Biochemist: This site on the Peptidase M15A C-terminal domain-containing protein mixes aromatic rings with charges of both signs. How does a minibinder cover the greasy surfaces while satisfying the polar groups between them?

The target sequence is: MSNLWNRGFSRKEFACKCGCGYSTVDAELLEVLVTLKEHFNGATVKIASGCRCEEHNKKVGGRPRKPGERYSGSKHLWGVAADIQVSGVAPSKVADYLEKTYPNKYGIGRYDTFTHIDIESSAPRRW

The starting binder is: MSMNELRRLVKEKIDEFKRTGNEDVLYDLLDVAEDFYIGLPYEDYEGHKEVKAMMKIVDSYLQ

Predicted structure:
């Protein structure tokens, strides 16, 4: 965990936008992001959206956690999803890399302005 | 959540973004729309198409 954090990311970048300080990040997601950054020659990776606390998630209409079920609800509740932008790299190229690298797993969302990646699902999800 | 509720939420959050300039509102909205999209029955082609179109509209405001 600590070794991955000194490779271009800080916990603060993933913090809930409500300002509460909630900033969990799953180690698997962080590894994916570090590997992605290295693939693009150390380009800056902006975390446009990282994690959300339960209160903020409810306020924005996000899918709630189910009692007694870990990893239920919005992926951002558990630090398993990020919306990212890579300096100098088109979002489509970021998504191409992720799909080629992880063809049989993860959620990958293609947008004109950013790329979504989550590690919640072992089966591939694309949109 | 129903499709009508999602449509209303998308309009409200785009309007909020226009008033405030706060991009976080749009990223939060896209997470909700993504969950709705993924939760539709796989055979609901028209539902997937409509939600994808809404997500594309929201994306266009993040330029």
């Amino acid at each position: 965990m600590s070794n991955l954090w000194n490779r271009g990311f800080s916990r603060k970048e993933f913090a809930c936008k409500c300002g509460c300080g909630y900033s969990t990040v799953d180690a698997e997601l962080l590894e994916v992001l570090v590997t992605l950054k290295e693939h693009f020659n150390g380009a800056t990776v902006k975390i446009a959206s990282g994690c959300r606390c339960e209160e903020h998630n409810k306020k924005v209409g996000g899918r709630p956690r189910k009692p007694g079920e870990r990893y239920s609800g919005s992926k951002h509740l558990w630090g398993v999803a990020a919306d990212i932008q890579v300096s100098g790299v088109a979002p489509s190229k970021v998504a191409d890399y992720l799909e080629k690298t992880y063809p049989n797993k993860y959620g990958i969302g293609r947008y004109d302005t950013f790329t979504h990646i989550d590690i919640e699902s072992s089966a591939p999800r694309r949109w | 959540m129903s499709m009508n509720e999602l449509r209303r939420l998308v309009k409200e959050k785009i309007d909020e973004f226009k008033r405030t300039g706060n991009e976080d509102v749009l990223y939060d909205l896209l997470d909700v729309a993504e969950d709705f999209y993924i939760g539709l029955p796989y055979e609901d082609y028209e539902g997937h198409k409509e939600v994808k179109a809404m997500m594309k509209i929201v994306d266009s405001y993040l330029q």

Structural biologist: It approaches with its second and third helices. All the structures and binding outcomes here are computed predictions, not measurements.

Biochemist: What does the binder substitution I38F do?

Structural biologist: Predicted binding is essentially unchanged, so isoleucine stays. On the second helix, either side chain rests against the target's R125 and W127, and the ring brings no evident advantage.

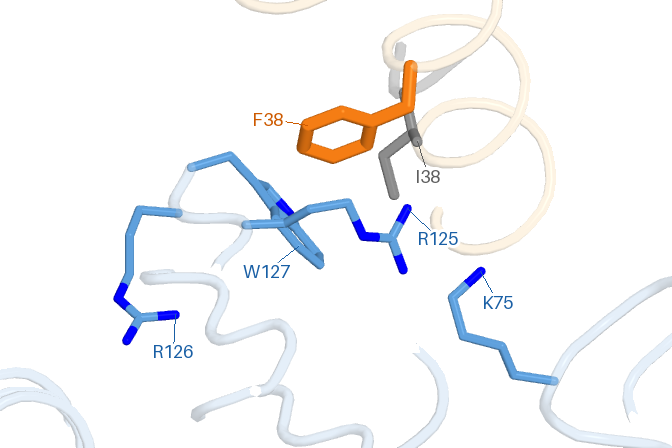
I38F beside target K75, R125, R126 and W127, with the old side chain gray, the new one orange and target residues blue. The close-ups each come from a single predicted structure, whose polar contacts are dashed; the text goes by what most predictions agree on, which may be fewer bonds.

Biochemist: And I38L?

Structural biologist: That is predicted to improve binding and is carried forward. Leucine gives up target R125 but keeps W127. Since it matches isoleucine in size, its different branching may suit the indole ring better.

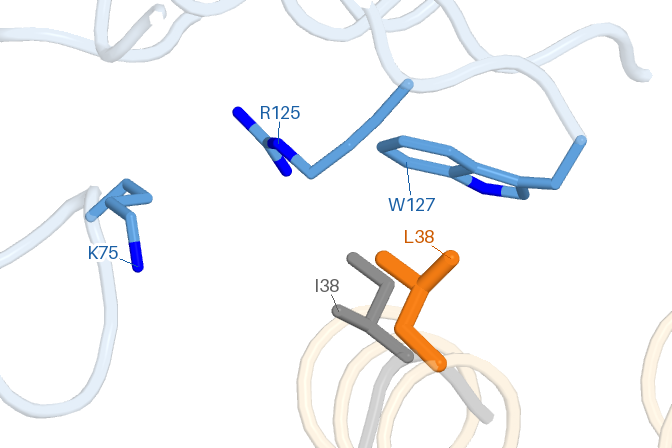
I38L with target K75, R125 and W127.

Biochemist: What about V25I+E34A, both on the second helix?

Structural biologist: Predicted binding improves, making this the best design so far. Binder position 25 has no steady partner before or after. Binder E34 hydrogen-bonds to target Y111 and H116 but sits near the acidic D83, while alanine keeps only the contact with target W127. Relieving that repulsion may outweigh the lost bonds, though neither substitution is tested alone.

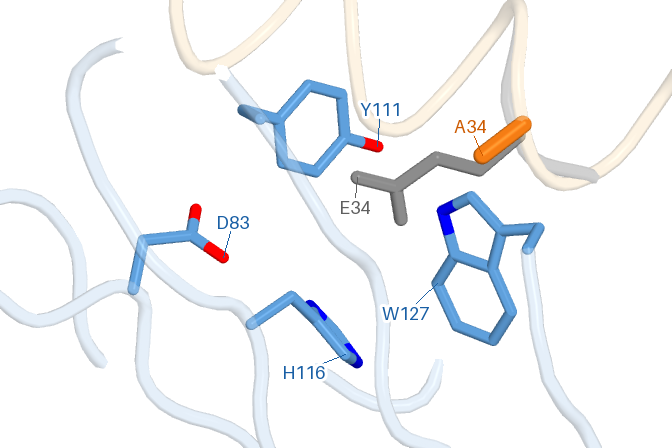
E34A among target D83, Y111, H116 and W127.

Biochemist: How does Y37N fare?

Structural biologist: It is predicted to impair binding severely. The second-helix tyrosine lies against target W127, and the asparagine mutant cannot be placed reliably on the target. A small amide is probably a poor replacement for that broad ring.

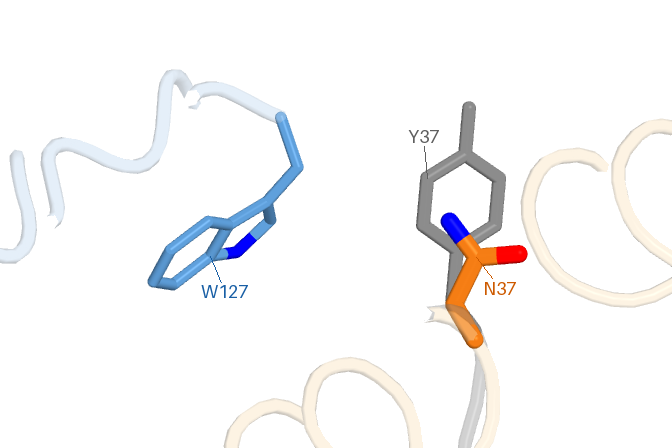
Y37N, overlaid on the earlier design's pose, near target W127.

Biochemist: What happens with D35W+K52L?

Structural biologist: Modelled binding falls sharply. On the second helix, tryptophan still touches target R63 but loses aspartate's salt bridge to it. On the third, leucine drops lysine's contact with target W127. Binder D31 also loses its packing with target R52 and H76, so several causes are possible.

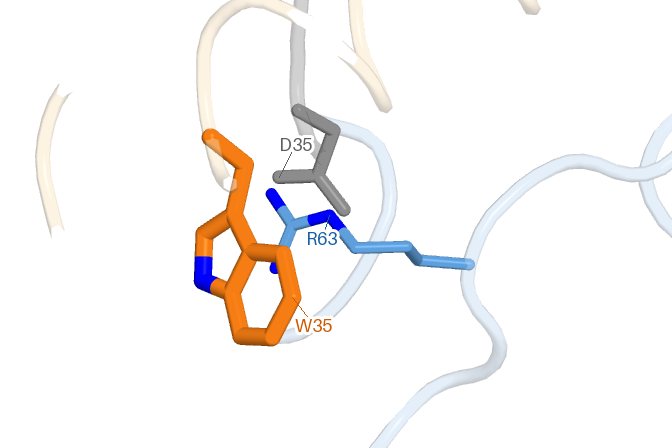
D35W next to target R63.

Biochemist: And D31P?

Structural biologist: The prediction is badly impaired binding. Binder D31 forms a salt bridge with target R52, hydrogen-bonds to S74 and leans on H76. With proline, no dependable binding arrangement emerges. It removes the carboxylate and may also distort the second helix.

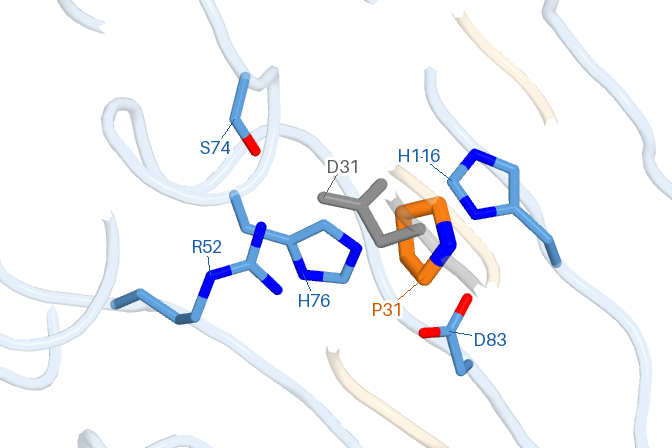
D31P with target R52, S74, H76, D83 and H116.

Biochemist: What does removing a hydroxyl with Y27F do?

Structural biologist: It is expected to improve binding, and it joins the best design so far. Either ring on the second helix meets target A48 and F114, so the contacts don't explain the gain. Perhaps the hydroxyl is costly to bury without a partner.

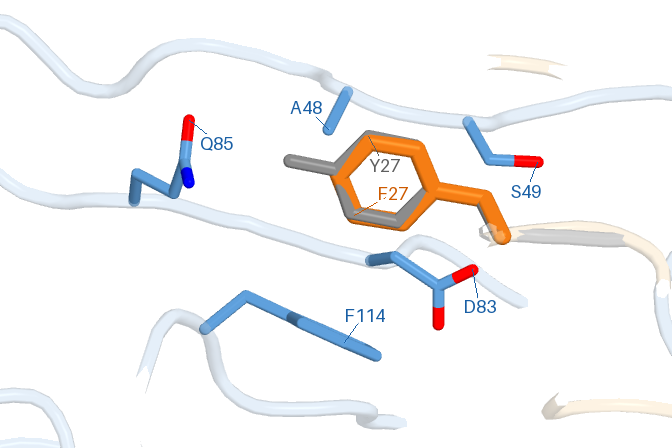
Y27F amid target A48, S49, D83, Q85 and F114.

Biochemist: How about D35Q+K52F?

Structural biologist: This pair strongly impairs predicted binding. Binder D35 now only grazes target R63 and S74, and glutamine just brushes R63 and G73. Phenylalanine loses the lysine's contact with target W127, as leucine does. That suggests K52 matters, but both mutants also change position 35.

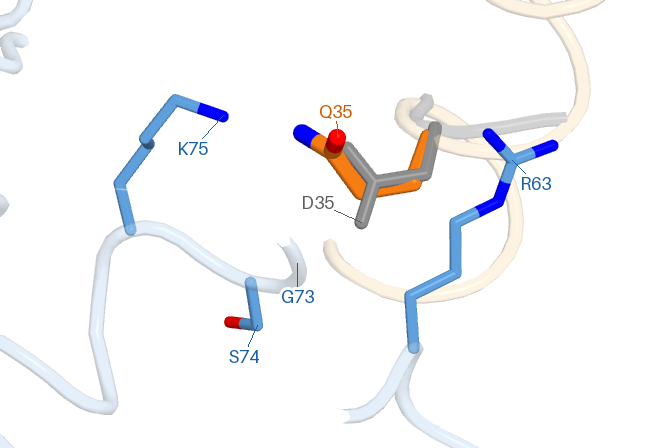
D35Q near target R63, G73, S74 and K75.

Biochemist: What comes of L38G?

Structural biologist: A large loss of predicted binding. Glycine has no side chain to take over leucine's contact with target W127, and its flexibility may also loosen the helix.

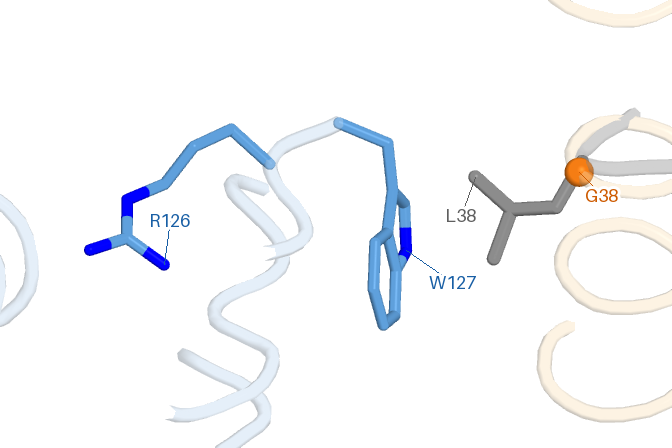
L38G beside target R126 and W127.

Biochemist: And I57L, on the third helix?

Structural biologist: Computed binding stays about level, and the substitution is not kept. Neither side chain engages the target consistently, which fits a neutral result.

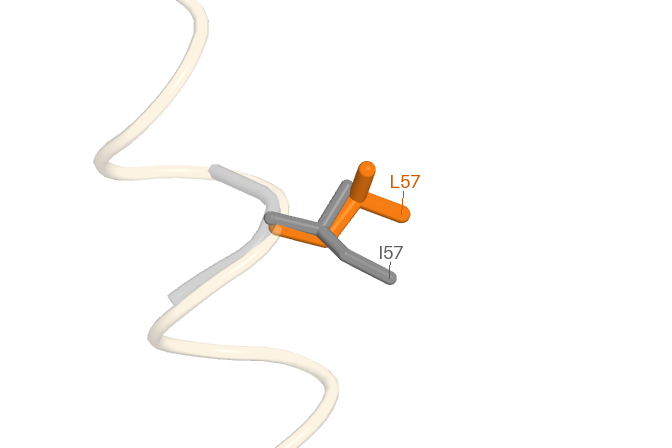
I57L, with no target residue close enough to draw.

Biochemist: What does D28R+M55Y give?

Structural biologist: It is predicted to impair binding greatly. Binder D28, on the second helix, pairs with target R52, hydrogen-bonds to H56 and touches V60. Arginine instead puts a positive charge beside R52. On the third helix, tyrosine keeps methionine's contact with target Y111, while binder K52 loses target W127. Repulsion is a plausible cause, though the two effects cannot be separated.

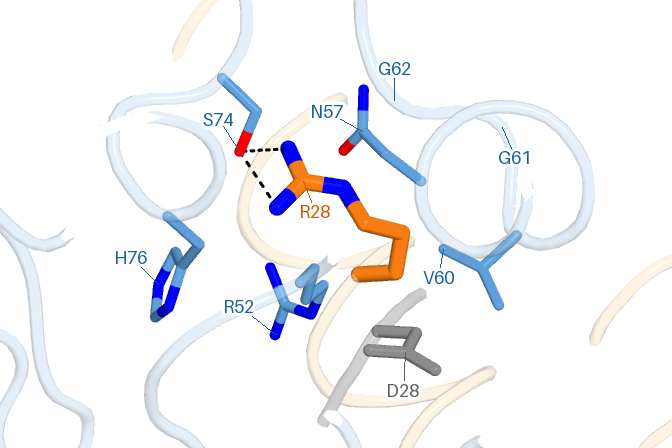
D28R with target R52, N57, V60, G61, G62, S74 and H76.

Biochemist: And V32N+D59W?

Structural biologist: Binding is modelled as far weaker, and the binder shifts position. Asparagine on the second helix loses valine's contact with target G61. Binder D59, on the third, hydrogen-bonds to the backbone of target D112 and T113, whereas tryptophan ends up against target K12, A15 and G21. Either substitution could drive the move.

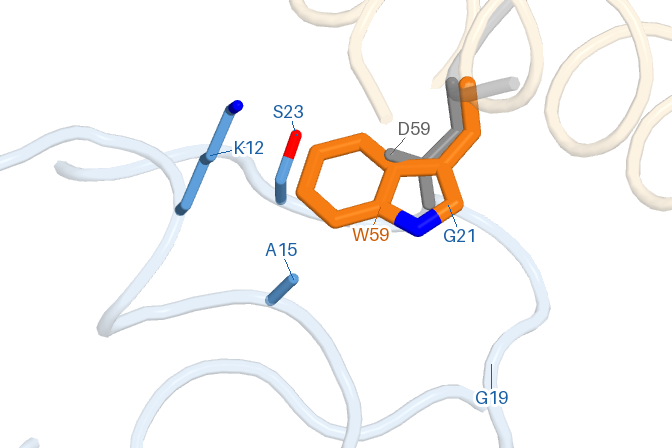
D59W near target K12, A15, G19, G21 and S23, with the old binder overlaid on the new pose.

Biochemist: What about D35N+L38P?

Structural biologist: Predicted binding suffers heavily. Asparagine gains a backbone hydrogen bond with target R63, but proline loses target W127, as do binder Y37 and K52. Proline may disturb the helix and unsettle that whole patch, although it isn't tested alone.

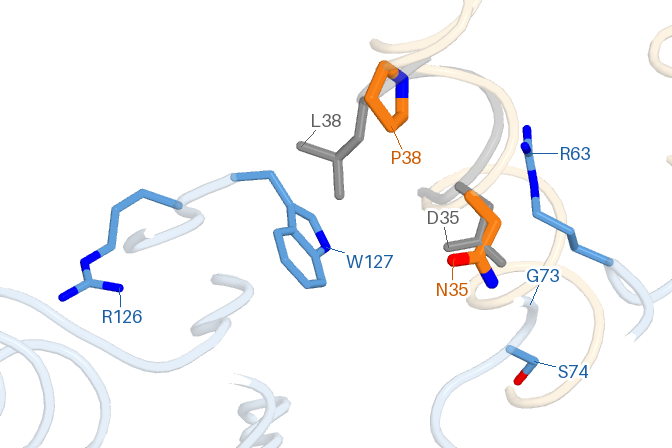
D35N+L38P with target R63, G73, S74, R126 and W127.

Biochemist: How does D24N+L38D compare with the best design so far?

Structural biologist: It is expected to bind much more weakly. Binder position 24, on the second helix, touches target K17 either way. Aspartate at 38 loses target W127 and only skims R125. Losing that nonpolar contact seems the likelier cause, but the pair leaves this open.

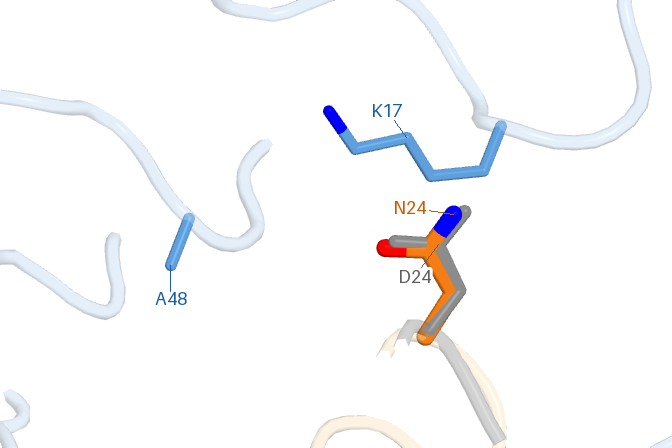
D24N beside target K17 and A48.

Biochemist: And L38Y?

Structural biologist: It markedly impairs predicted binding. Tyrosine keeps target W127, adds R125 and R126, and hydrogen-bonds to the R126 backbone, while binder D59 loses its bond to the target T113 backbone. That bond also disappears in the neutral I38F mutant, so the contacts don't readily explain this drop.

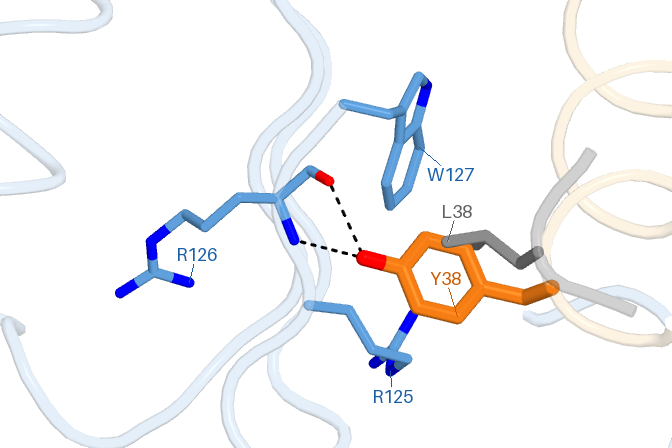
L38Y with target R125, R126 and W127.

Biochemist: What does D59W do by itself?

Structural biologist: Computed binding drops steeply. Tryptophan stays against target Y111 and D112 and hydrogen-bonds to D112, but aspartate's bonds to the backbone and to T113 are gone. Binder D28 and D31 also lose their bonds to target H56 and S74. The small carboxylate appears to hold the binder in register, despite the like charge of target D112 nearby.

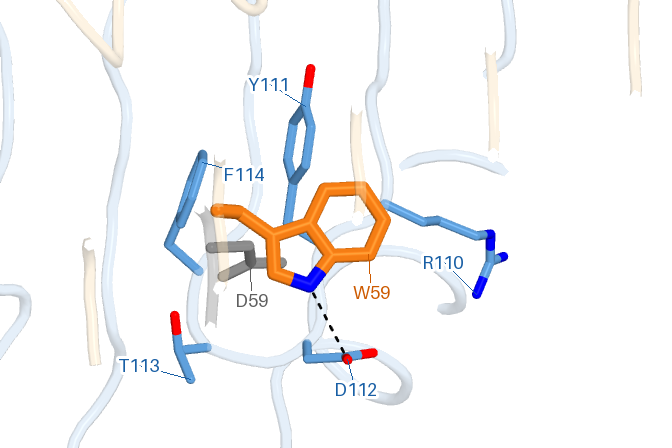
D59W among target R110, Y111, D112, T113 and F114.

Biochemist: And D28L?

Structural biologist: That is predicted to impair binding substantially. Leucine touches target R52, N57 and V60, but cannot form aspartate's salt bridge to R52 or hydrogen bond to H56. Neighbouring binder residues D31 and V32 lose packing too. Together with the arginine mutant, this suggests the position needs an acid.

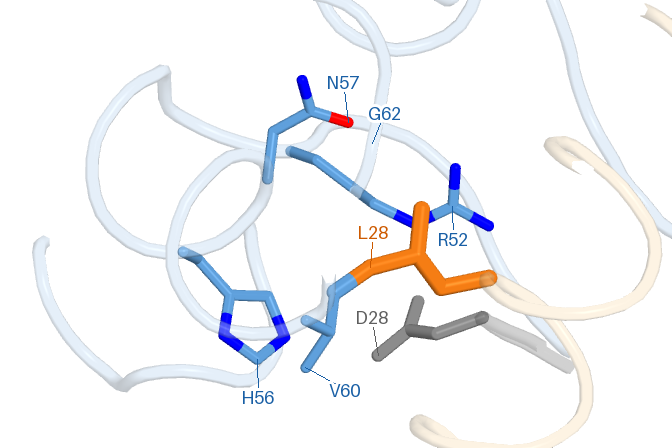
D28L with target R52, H56, N57, V60 and G62.

Biochemist: Which design is best overall?

Structural biologist: The one carrying V25I+Y27F+E34A+I38L. It is predicted to bind far better than the starting binder, and its interface is modelled with confidence.

Its sequence is: MSMNELRRLVKEKIDEFKRTGNEDILFDLLDVAADFYLGLPYEDYEGHKEVKAMMKIVDSYLQ

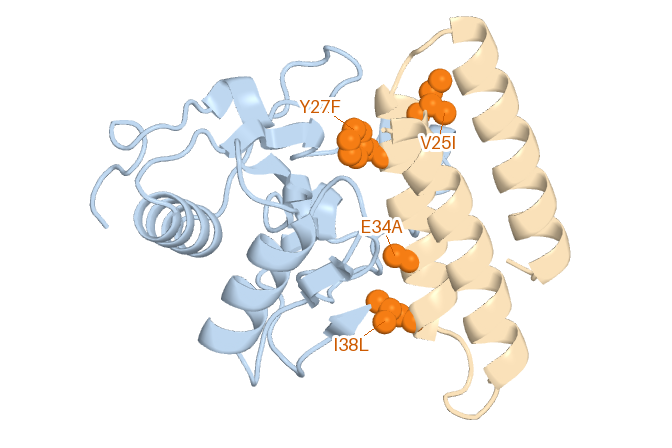
The final complex, with the target pale blue, the binder pale orange and side chains that differ from the start as orange spheres.

Biochemist: So what does this target want from a binder?

Structural biologist: The predictions favor aspartates at binder positions 28 and 31, facing target R52 and bonding to H56 and S74, and another at 59 for the target's D112 and T113 loop. They favor phenylalanine at 27 against target A48 and F114. Around target W127, they favor leucine at 38 and tyrosine at 37, and probably a small uncharged residue at 34 and lysine at 52, though those two rest on paired substitutions.

They argue against proline in the second helix, bulky replacements for those aspartates, and stripping side chains away from target W127. Extra contact alone is no guarantee, as tyrosine at 38 shows. The preferred pattern is short acids at the polar anchors and well-fitted nonpolar surfaces against the rings.